Reading a binder surface: mutations against a HIT domain-containing protein

Target, a HIT domain-containing protein from Actinomycetota: MVPLDRLSAAWREQYVQDATLSERLGSSSECVFCDLLTDGVSESSGIITMTTFSFLILNAFPYGSGHVLVLPRRHIQSLEELTDEEAVDFFALLRRSVVVLKKTYGPDGLNVGFNLGRAAGAGIPQHLHGHILPRWNGDTNFMTTLGETRILPESLTSTWSKISVVLNGPDFDSGAN
Starting binder, a 73-residue minibinder: SYFVKIELSEDLKSFKLYLKSDEEIKYLYSVMRKLGDKFIIFLAVGPGDSIEDADKYAIYVDKNGNILKVLRI

The target belongs to a family named for its histidine triad motif. The surface in play is mixed. Helical residues L4, L7 and W11 offer greasy and aromatic contact, as do M1 and V2 in the loop before them. D35 and D39 bring negative charge. Around S44, S45, G46, L58, N59 and A60, the target also exposes backbone that can hydrogen-bond, and F61, P62, Y63 and I124 add another greasy patch. The starting binder meets this surface mainly with its β-strands, strand 3 (Y29 to L35) above all. Nothing here was measured in a laboratory: the structures and the binding effects alike are computational predictions. Each round tries mutations on the incumbent, the best design so far.

Round 1. The incumbent is the starting binder. On its strand 1, F3Y/V4L adds a hydroxyl at one position and lengthens a greasy side chain at the next. How does the pair rank?

Prediction: neutral, so the incumbent stays. Binder F3 lies against target W11 and R12, whereas Y3 makes no steady contact. V4 only grazes W11 and Y15, while L4 settles against W11. The likely reading is a trade, with greasy contact to W11 passing from position 3 to position 4.

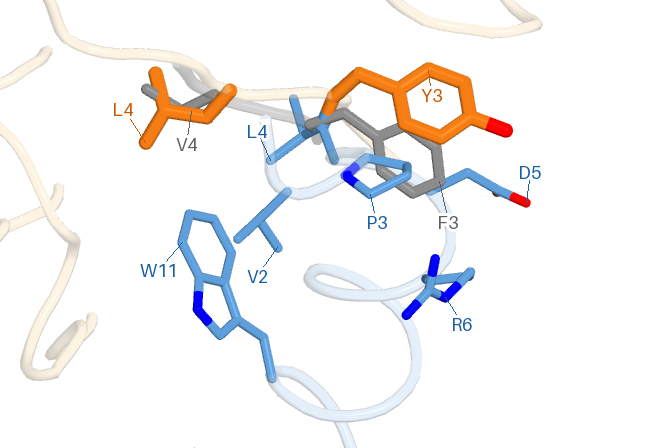
Close-up of F3Y/V4L, with the old side chains gray, the new ones orange and target residues including L4 and W11 blue. The close-ups each come from a single predicted structure, whose polar contacts are dashed; the text counts only contacts that most of the models share.

Round 2. V4L returns, now joined by D49Q, which removes a negative charge from a binder loop. Does V4L/D49Q change the ranking?

Prediction: about level with the incumbent, which is kept. L4 now only brushes target A19 and L21, in place of V4's light touch on W11 and Y15. Position 49 has no steady contact before or after. The pose shifts a little, and binder L35 gains contact with target D39. Valine and leucine are both greasy, which may be why so little changes.

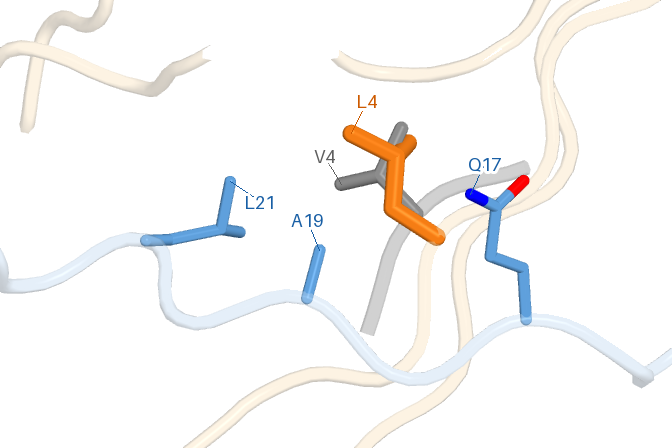
Close-up of V4L, with target residues Q17, A19 and L21.

Round 3. K20G strips a side chain from strand 2, and L71K puts a charge in place of a greasy residue on strand 6. What happens to K20G/L71K?

Prediction: a poorer predicted binder, and the incumbent stays. K20 had no steady contact to lose, but L71 lay against target S22 and E30. The model does not settle on a placement for either new side chain. Losing leucine's greasy surface may matter, even though a lysine near E30 looks reasonable on charge alone. The two mutations are not separated.

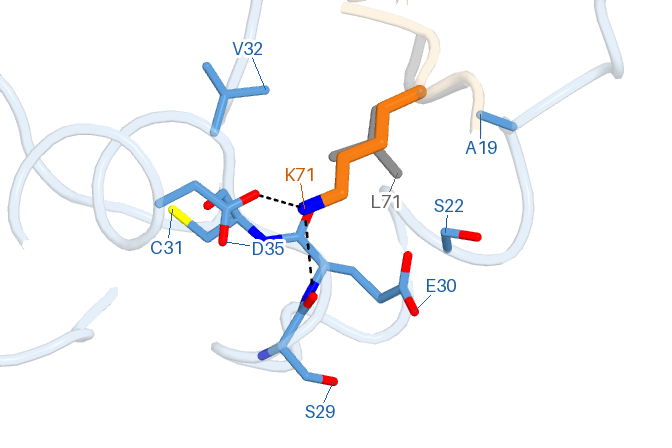
Close-up of L71K, with target residues including S22, E30 and V32.

Round 4. F3Y comes back with V31N, which swaps a greasy side chain on strand 3 for a polar amide. Where does F3Y/V31N rank?

Prediction: higher, so this pair becomes the incumbent. V31 lay against target L156. N31 keeps that contact, and its side chain adds a hydrogen bond to the backbone of A60. Y3 now rests on Y15 and T20 instead of W11 and R12. Binder Y29 gives up its own hydrogen bond and packing at A60, and gains P62. An amide can form a hydrogen bond that valine's side chain cannot, a plausible source of the gain, though the pair was only tested together.

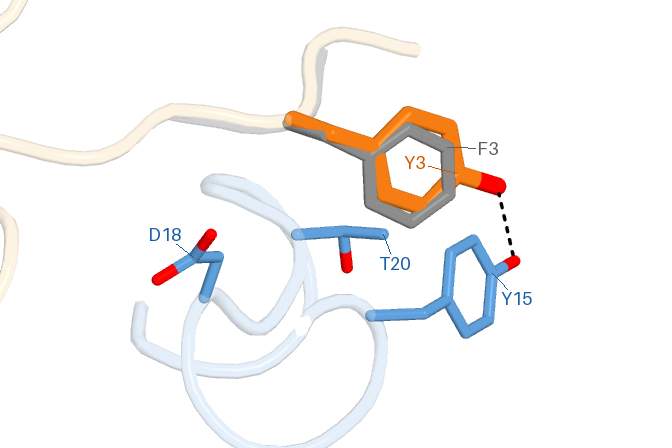
Close-up of F3Y, with target residues Y15, D18 and T20.

Round 5. R33Q shortens and neutralizes a strand 3 side chain, and L43F enlarges a greasy one on strand 4. Is R33Q/L43F an improvement on the incumbent?

Prediction: no, computed binding goes down and the incumbent stays. R33 packs along target L36, S45, G46, L58 and A60, and its side chain hydrogen-bonds to the backbone of L58. Q33 merely skims S44, S45, G46 and L156. Position 43 has only slight contact either way. New hydrogen bonds from Y29 and K69 do not rescue the design. Glutamine is polar but shorter than arginine, which may cost it this reach.

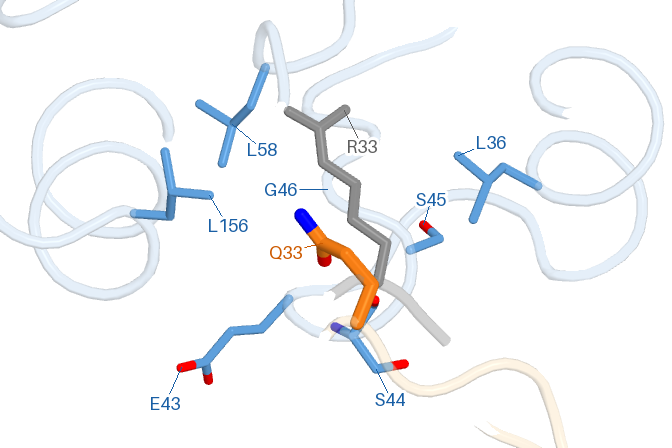
Close-up of R33Q, with target residues including L36, S45, G46 and L58.

Round 6. L35G removes a whole side chain from strand 3, and D49Q reappears in the loop. What does L35G/D49Q do?

Prediction: it ranks far higher and becomes the incumbent. L35 had pressed its greasy side chain against target D35, and G35 leaves only faint contacts there. Nearby, binder K34 forms a salt bridge with D39, K38 comes to rest on D35, and R33 gains a hydrogen bond to the backbone of N59. Some contacts are lost, including Y29 with F61. Clearing a greasy group from an acidic spot probably helps the lysines. Q49 makes only faint contacts, but its share is not isolated.

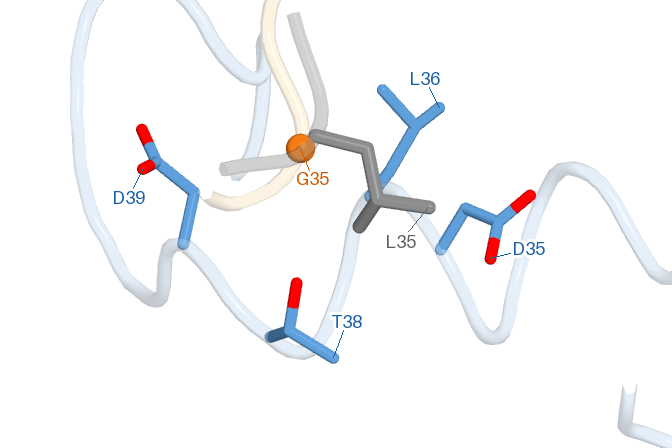
Close-up of L35G, with target residues D35, L36, T38 and D39.

Round 7. R33F replaces a charged side chain with an aromatic one, and G35L restores leucine at position 35. How does R33F/G35L fare?

Prediction: strongly deleterious, and the incumbent stays. F33 still packs well, touching target L36, S44, S45, G46, A60 and L156, but R33's hydrogen bonds to the backbone of L58 and N59 vanish. L35 again sits on D35, while K34 loses its salt bridge with D39 and K38 loses its own with D35. Phenylalanine can fill space but cannot make arginine's polar contacts, which fits the drop. The share of each mutation remains open.

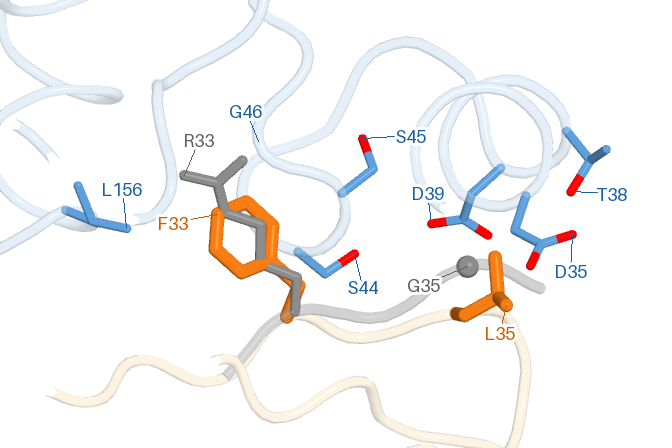
Close-up of R33F/G35L, with target residues including D35, D39, S45 and L156.

Round 8. K20E reverses a charge on strand 2, and R72K keeps one on strand 6. Does K20E/R72K move the design up or down?

Prediction: neither; it ranks level and the incumbent stays. K20 and R72 both lack steady target contact. E20 rests on target M1, and K72 only grazes S8 and R12. With no established contact at stake, a small effect is unsurprising.

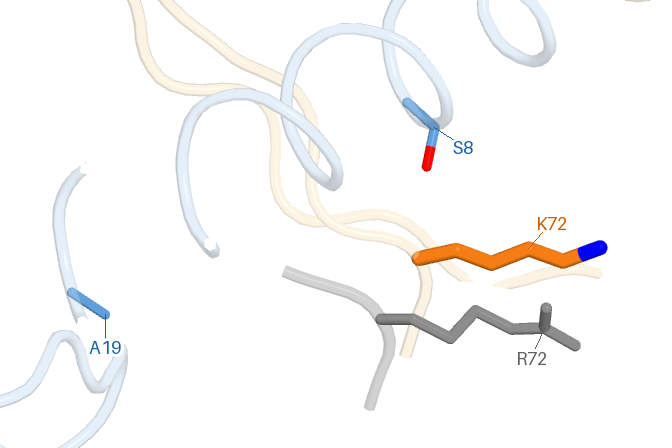
Close-up of R72K, with target residues S8 and A19.

Round 9. Y29L and R33S both cut back side chains on strand 3, one aromatic and one charged. What becomes of Y29L/R33S?

Prediction: a far poorer predicted binder, so the incumbent stays. Y29 had packed on target P62 and L152, whereas L29 lands on L7 in a different overall pose. S33 barely reaches L36 and S44, losing R33's broad packing and its backbone hydrogen bonds. Serine is probably too short to replace arginine, but the changed pose and the paired mutation prevent a clean assignment.

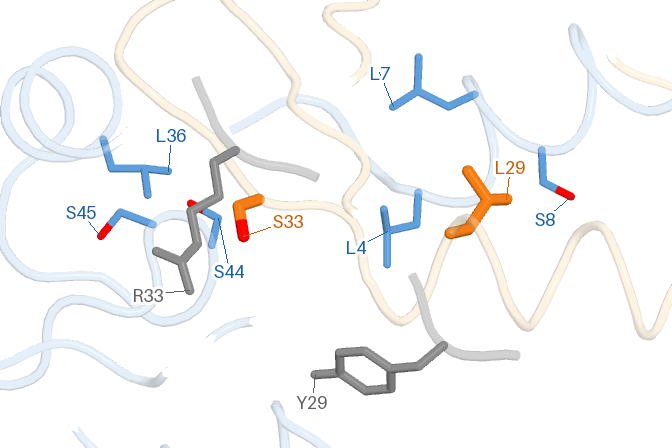
Close-up of Y29L/R33S, with target residues including L7, L36, S44 and S45.

Round 10. K69N removes a charge from strand 6, and I73L exchanges one greasy residue for another at the binder's C-terminus. Does K69N/I73L matter?

Prediction: hardly, with a neutral result and the same incumbent. K69 has no steady contact here, and N69 only brushes target W11. I73 packs on G123 and I124, while L73 packs on F61 and I124. Leucine preserves the greasy character of the contact, a likely reason for the small effect.

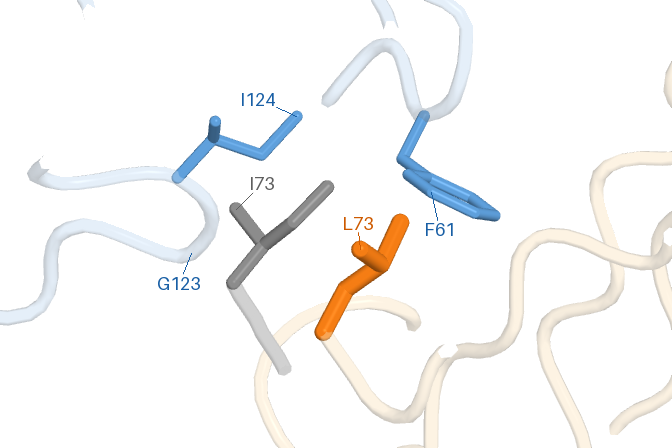
Close-up of I73L, with target residues F61, G123 and I124.

Round 11. N31F puts an aromatic ring where the amide sits, and L71Y adds another on strand 6. How does N31F/L71Y compare?

Prediction: it ranks lower, and the incumbent stays. N31's side-chain hydrogen bond to the backbone of target A60 is lost, although F31 packs on A60 and L156. Y71 gains W11, E30 and V32, including a hydrogen bond to E30. Elsewhere, Y29 gains a hydrogen bond at A60, while R33 loses the one to N59. More contact does not mean a better rank here. Phenylalanine's inability to replace the amide's hydrogen bond may contribute.

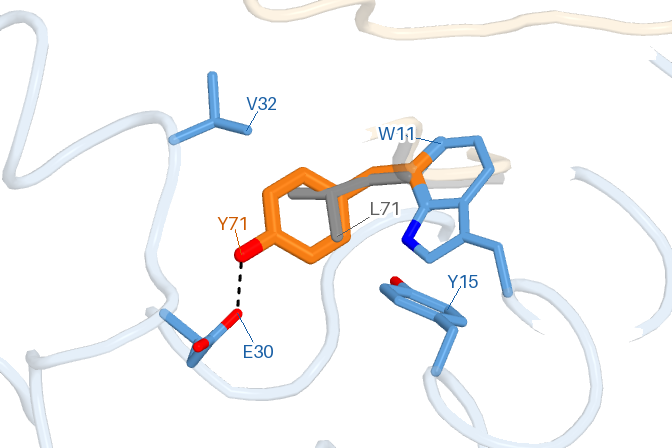
Close-up of L71Y, with target residues W11, Y15, E30 and V32.

Round 12. Y18H makes a strand 2 aromatic residue smaller and more polar, and R72K returns on strand 6. Where does Y18H/R72K land?

Prediction: above the incumbent, whose place it takes. Y18 packed on target M1, and H18 scarcely does. Binder K20 takes up contact with M1 instead, while K72 only grazes S8. These contacts do not clearly explain the gain. R72K was neutral alongside K20E, which hints at Y18H without proving it.

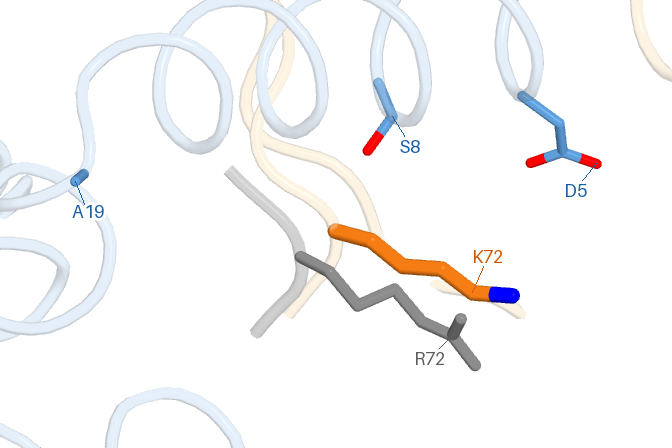
Close-up of R72K, with target residues D5, S8 and A19.

Round 13. G36D adds a negative charge in the loop after strand 3, and L43I reshapes a greasy side chain on strand 4. Is G36D/L43I beneficial?

Prediction: deleterious, so the incumbent stays. The backbone of G36 hydrogen-bonds to target D39. With D36, the backbone bonds to T38 instead, and the residue packs there. I43, like L43, makes only slight contact. Adding an acid close to target D35 and D39 invites charge repulsion, a reasonable inference for the drop, though L43I came with it.

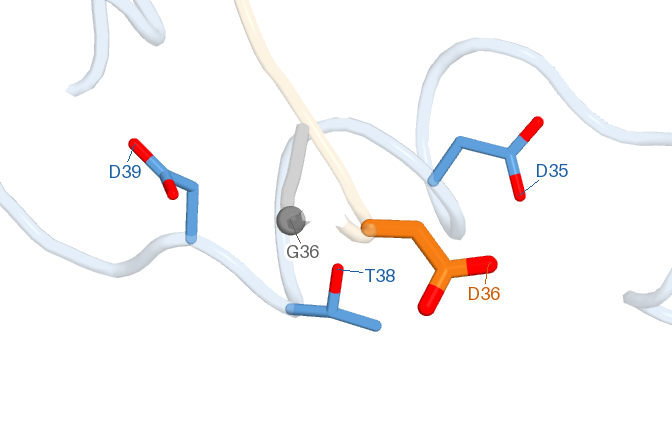
Close-up of G36D, with target residues D35, T38 and D39.

Round 14. L43Y brings a larger, partly polar side chain to strand 4, and L71M keeps strand 6 greasy but more flexible. What does L43Y/L71M do to the ranking?

Prediction: computed binding goes down sharply, and the incumbent is kept. Y43 still only brushes target F61. L71 packs on W11, whereas M71 packs on V32. The pose shifts, and binder Y2 loses both its backbone pairing and its packing with target L4. K5 gains W11 and E13, without making up the loss. The contacts do not show which mutation is responsible.

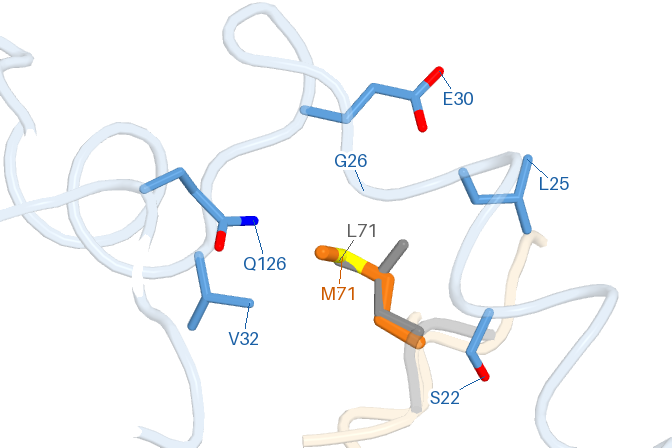
Close-up of L71M, with target residues including S22, E30 and V32.

Round 15. R33S is tried again, this time with K69Y, which trades a charge for an aromatic ring on strand 6. Does R33S/K69Y rank above the incumbent?

Prediction: below it, so the incumbent stays. S33 only skims target L36, S44 and S45, without R33's hydrogen bonds to the backbone of L58 and N59. K69 and Y69 both pack on W11, so the visible loss lies at position 33. Serine's short side chain is the likelier weakness, though K69Y is not cleared.

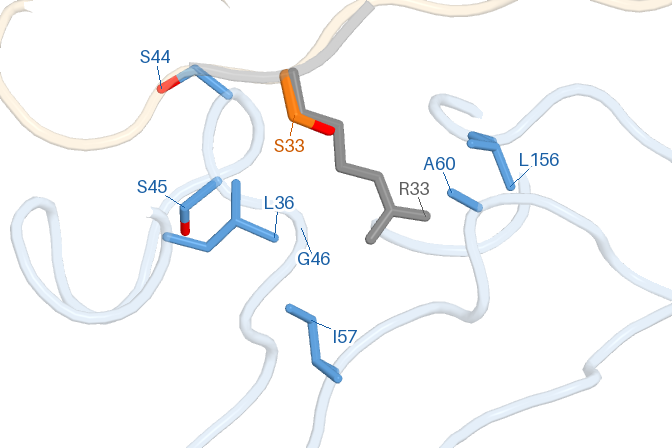
Close-up of R33S, with target residues including L36, S45, G46 and A60.

The overall best is the design from round 12, predicted to rank far above the starting binder. It carries F3Y/Y18H/V31N/L35G/D49Q/R72K.

Final binder: SYYVKIELSEDLKSFKLHLKSDEEIKYLYSNMRKGGDKFIIFLAVGPGQSIEDADKYAIYVDKNGNILKVLKI

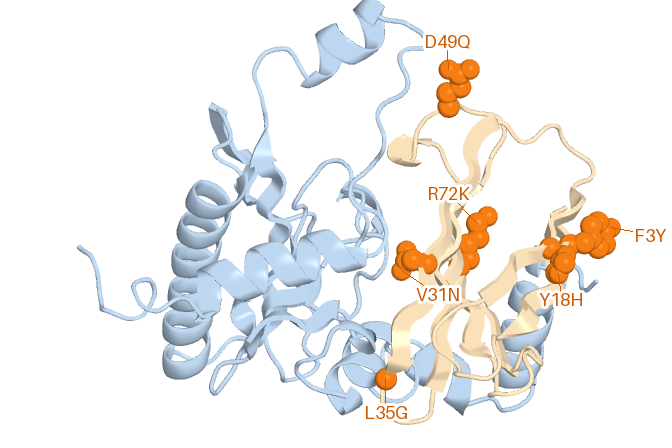
The whole final complex, with the target pale blue, the binder pale orange and the side chains that differ from the start shown as orange spheres.

What does this target want from a binder? The predictions most consistently favor a long, positively charged arginine at position 33, where it packs across target L36, S45, G46, L58 and A60 and hydrogen-bonds to backbone. Glutamine, phenylalanine and serine there all appear in lower-ranked designs, always with a second mutation. At position 31, asparagine looks preferable to valine or phenylalanine, again from paired tests.

Near the acidic D35 and D39, the predictions favor lysines at 34 and 38, with small glycines at 35 and 36. Leucine at 35 and aspartate at 36 are best avoided, with the same caution about pairs. Elsewhere the binder needs greasy or aromatic contact: Y2, V4 and V70 near target L4, F42 and K56 at F61, and I73 at G123 and I124. Leucine seems tolerated at 4 and 73.

Leucine is the safer choice at 43 and 71, since every replacement tried there belongs to a lower-ranked pair, but none was tested alone. Above all, a new contact is worth little if it costs the arginine's hydrogen bonds or the lysines' salt bridges.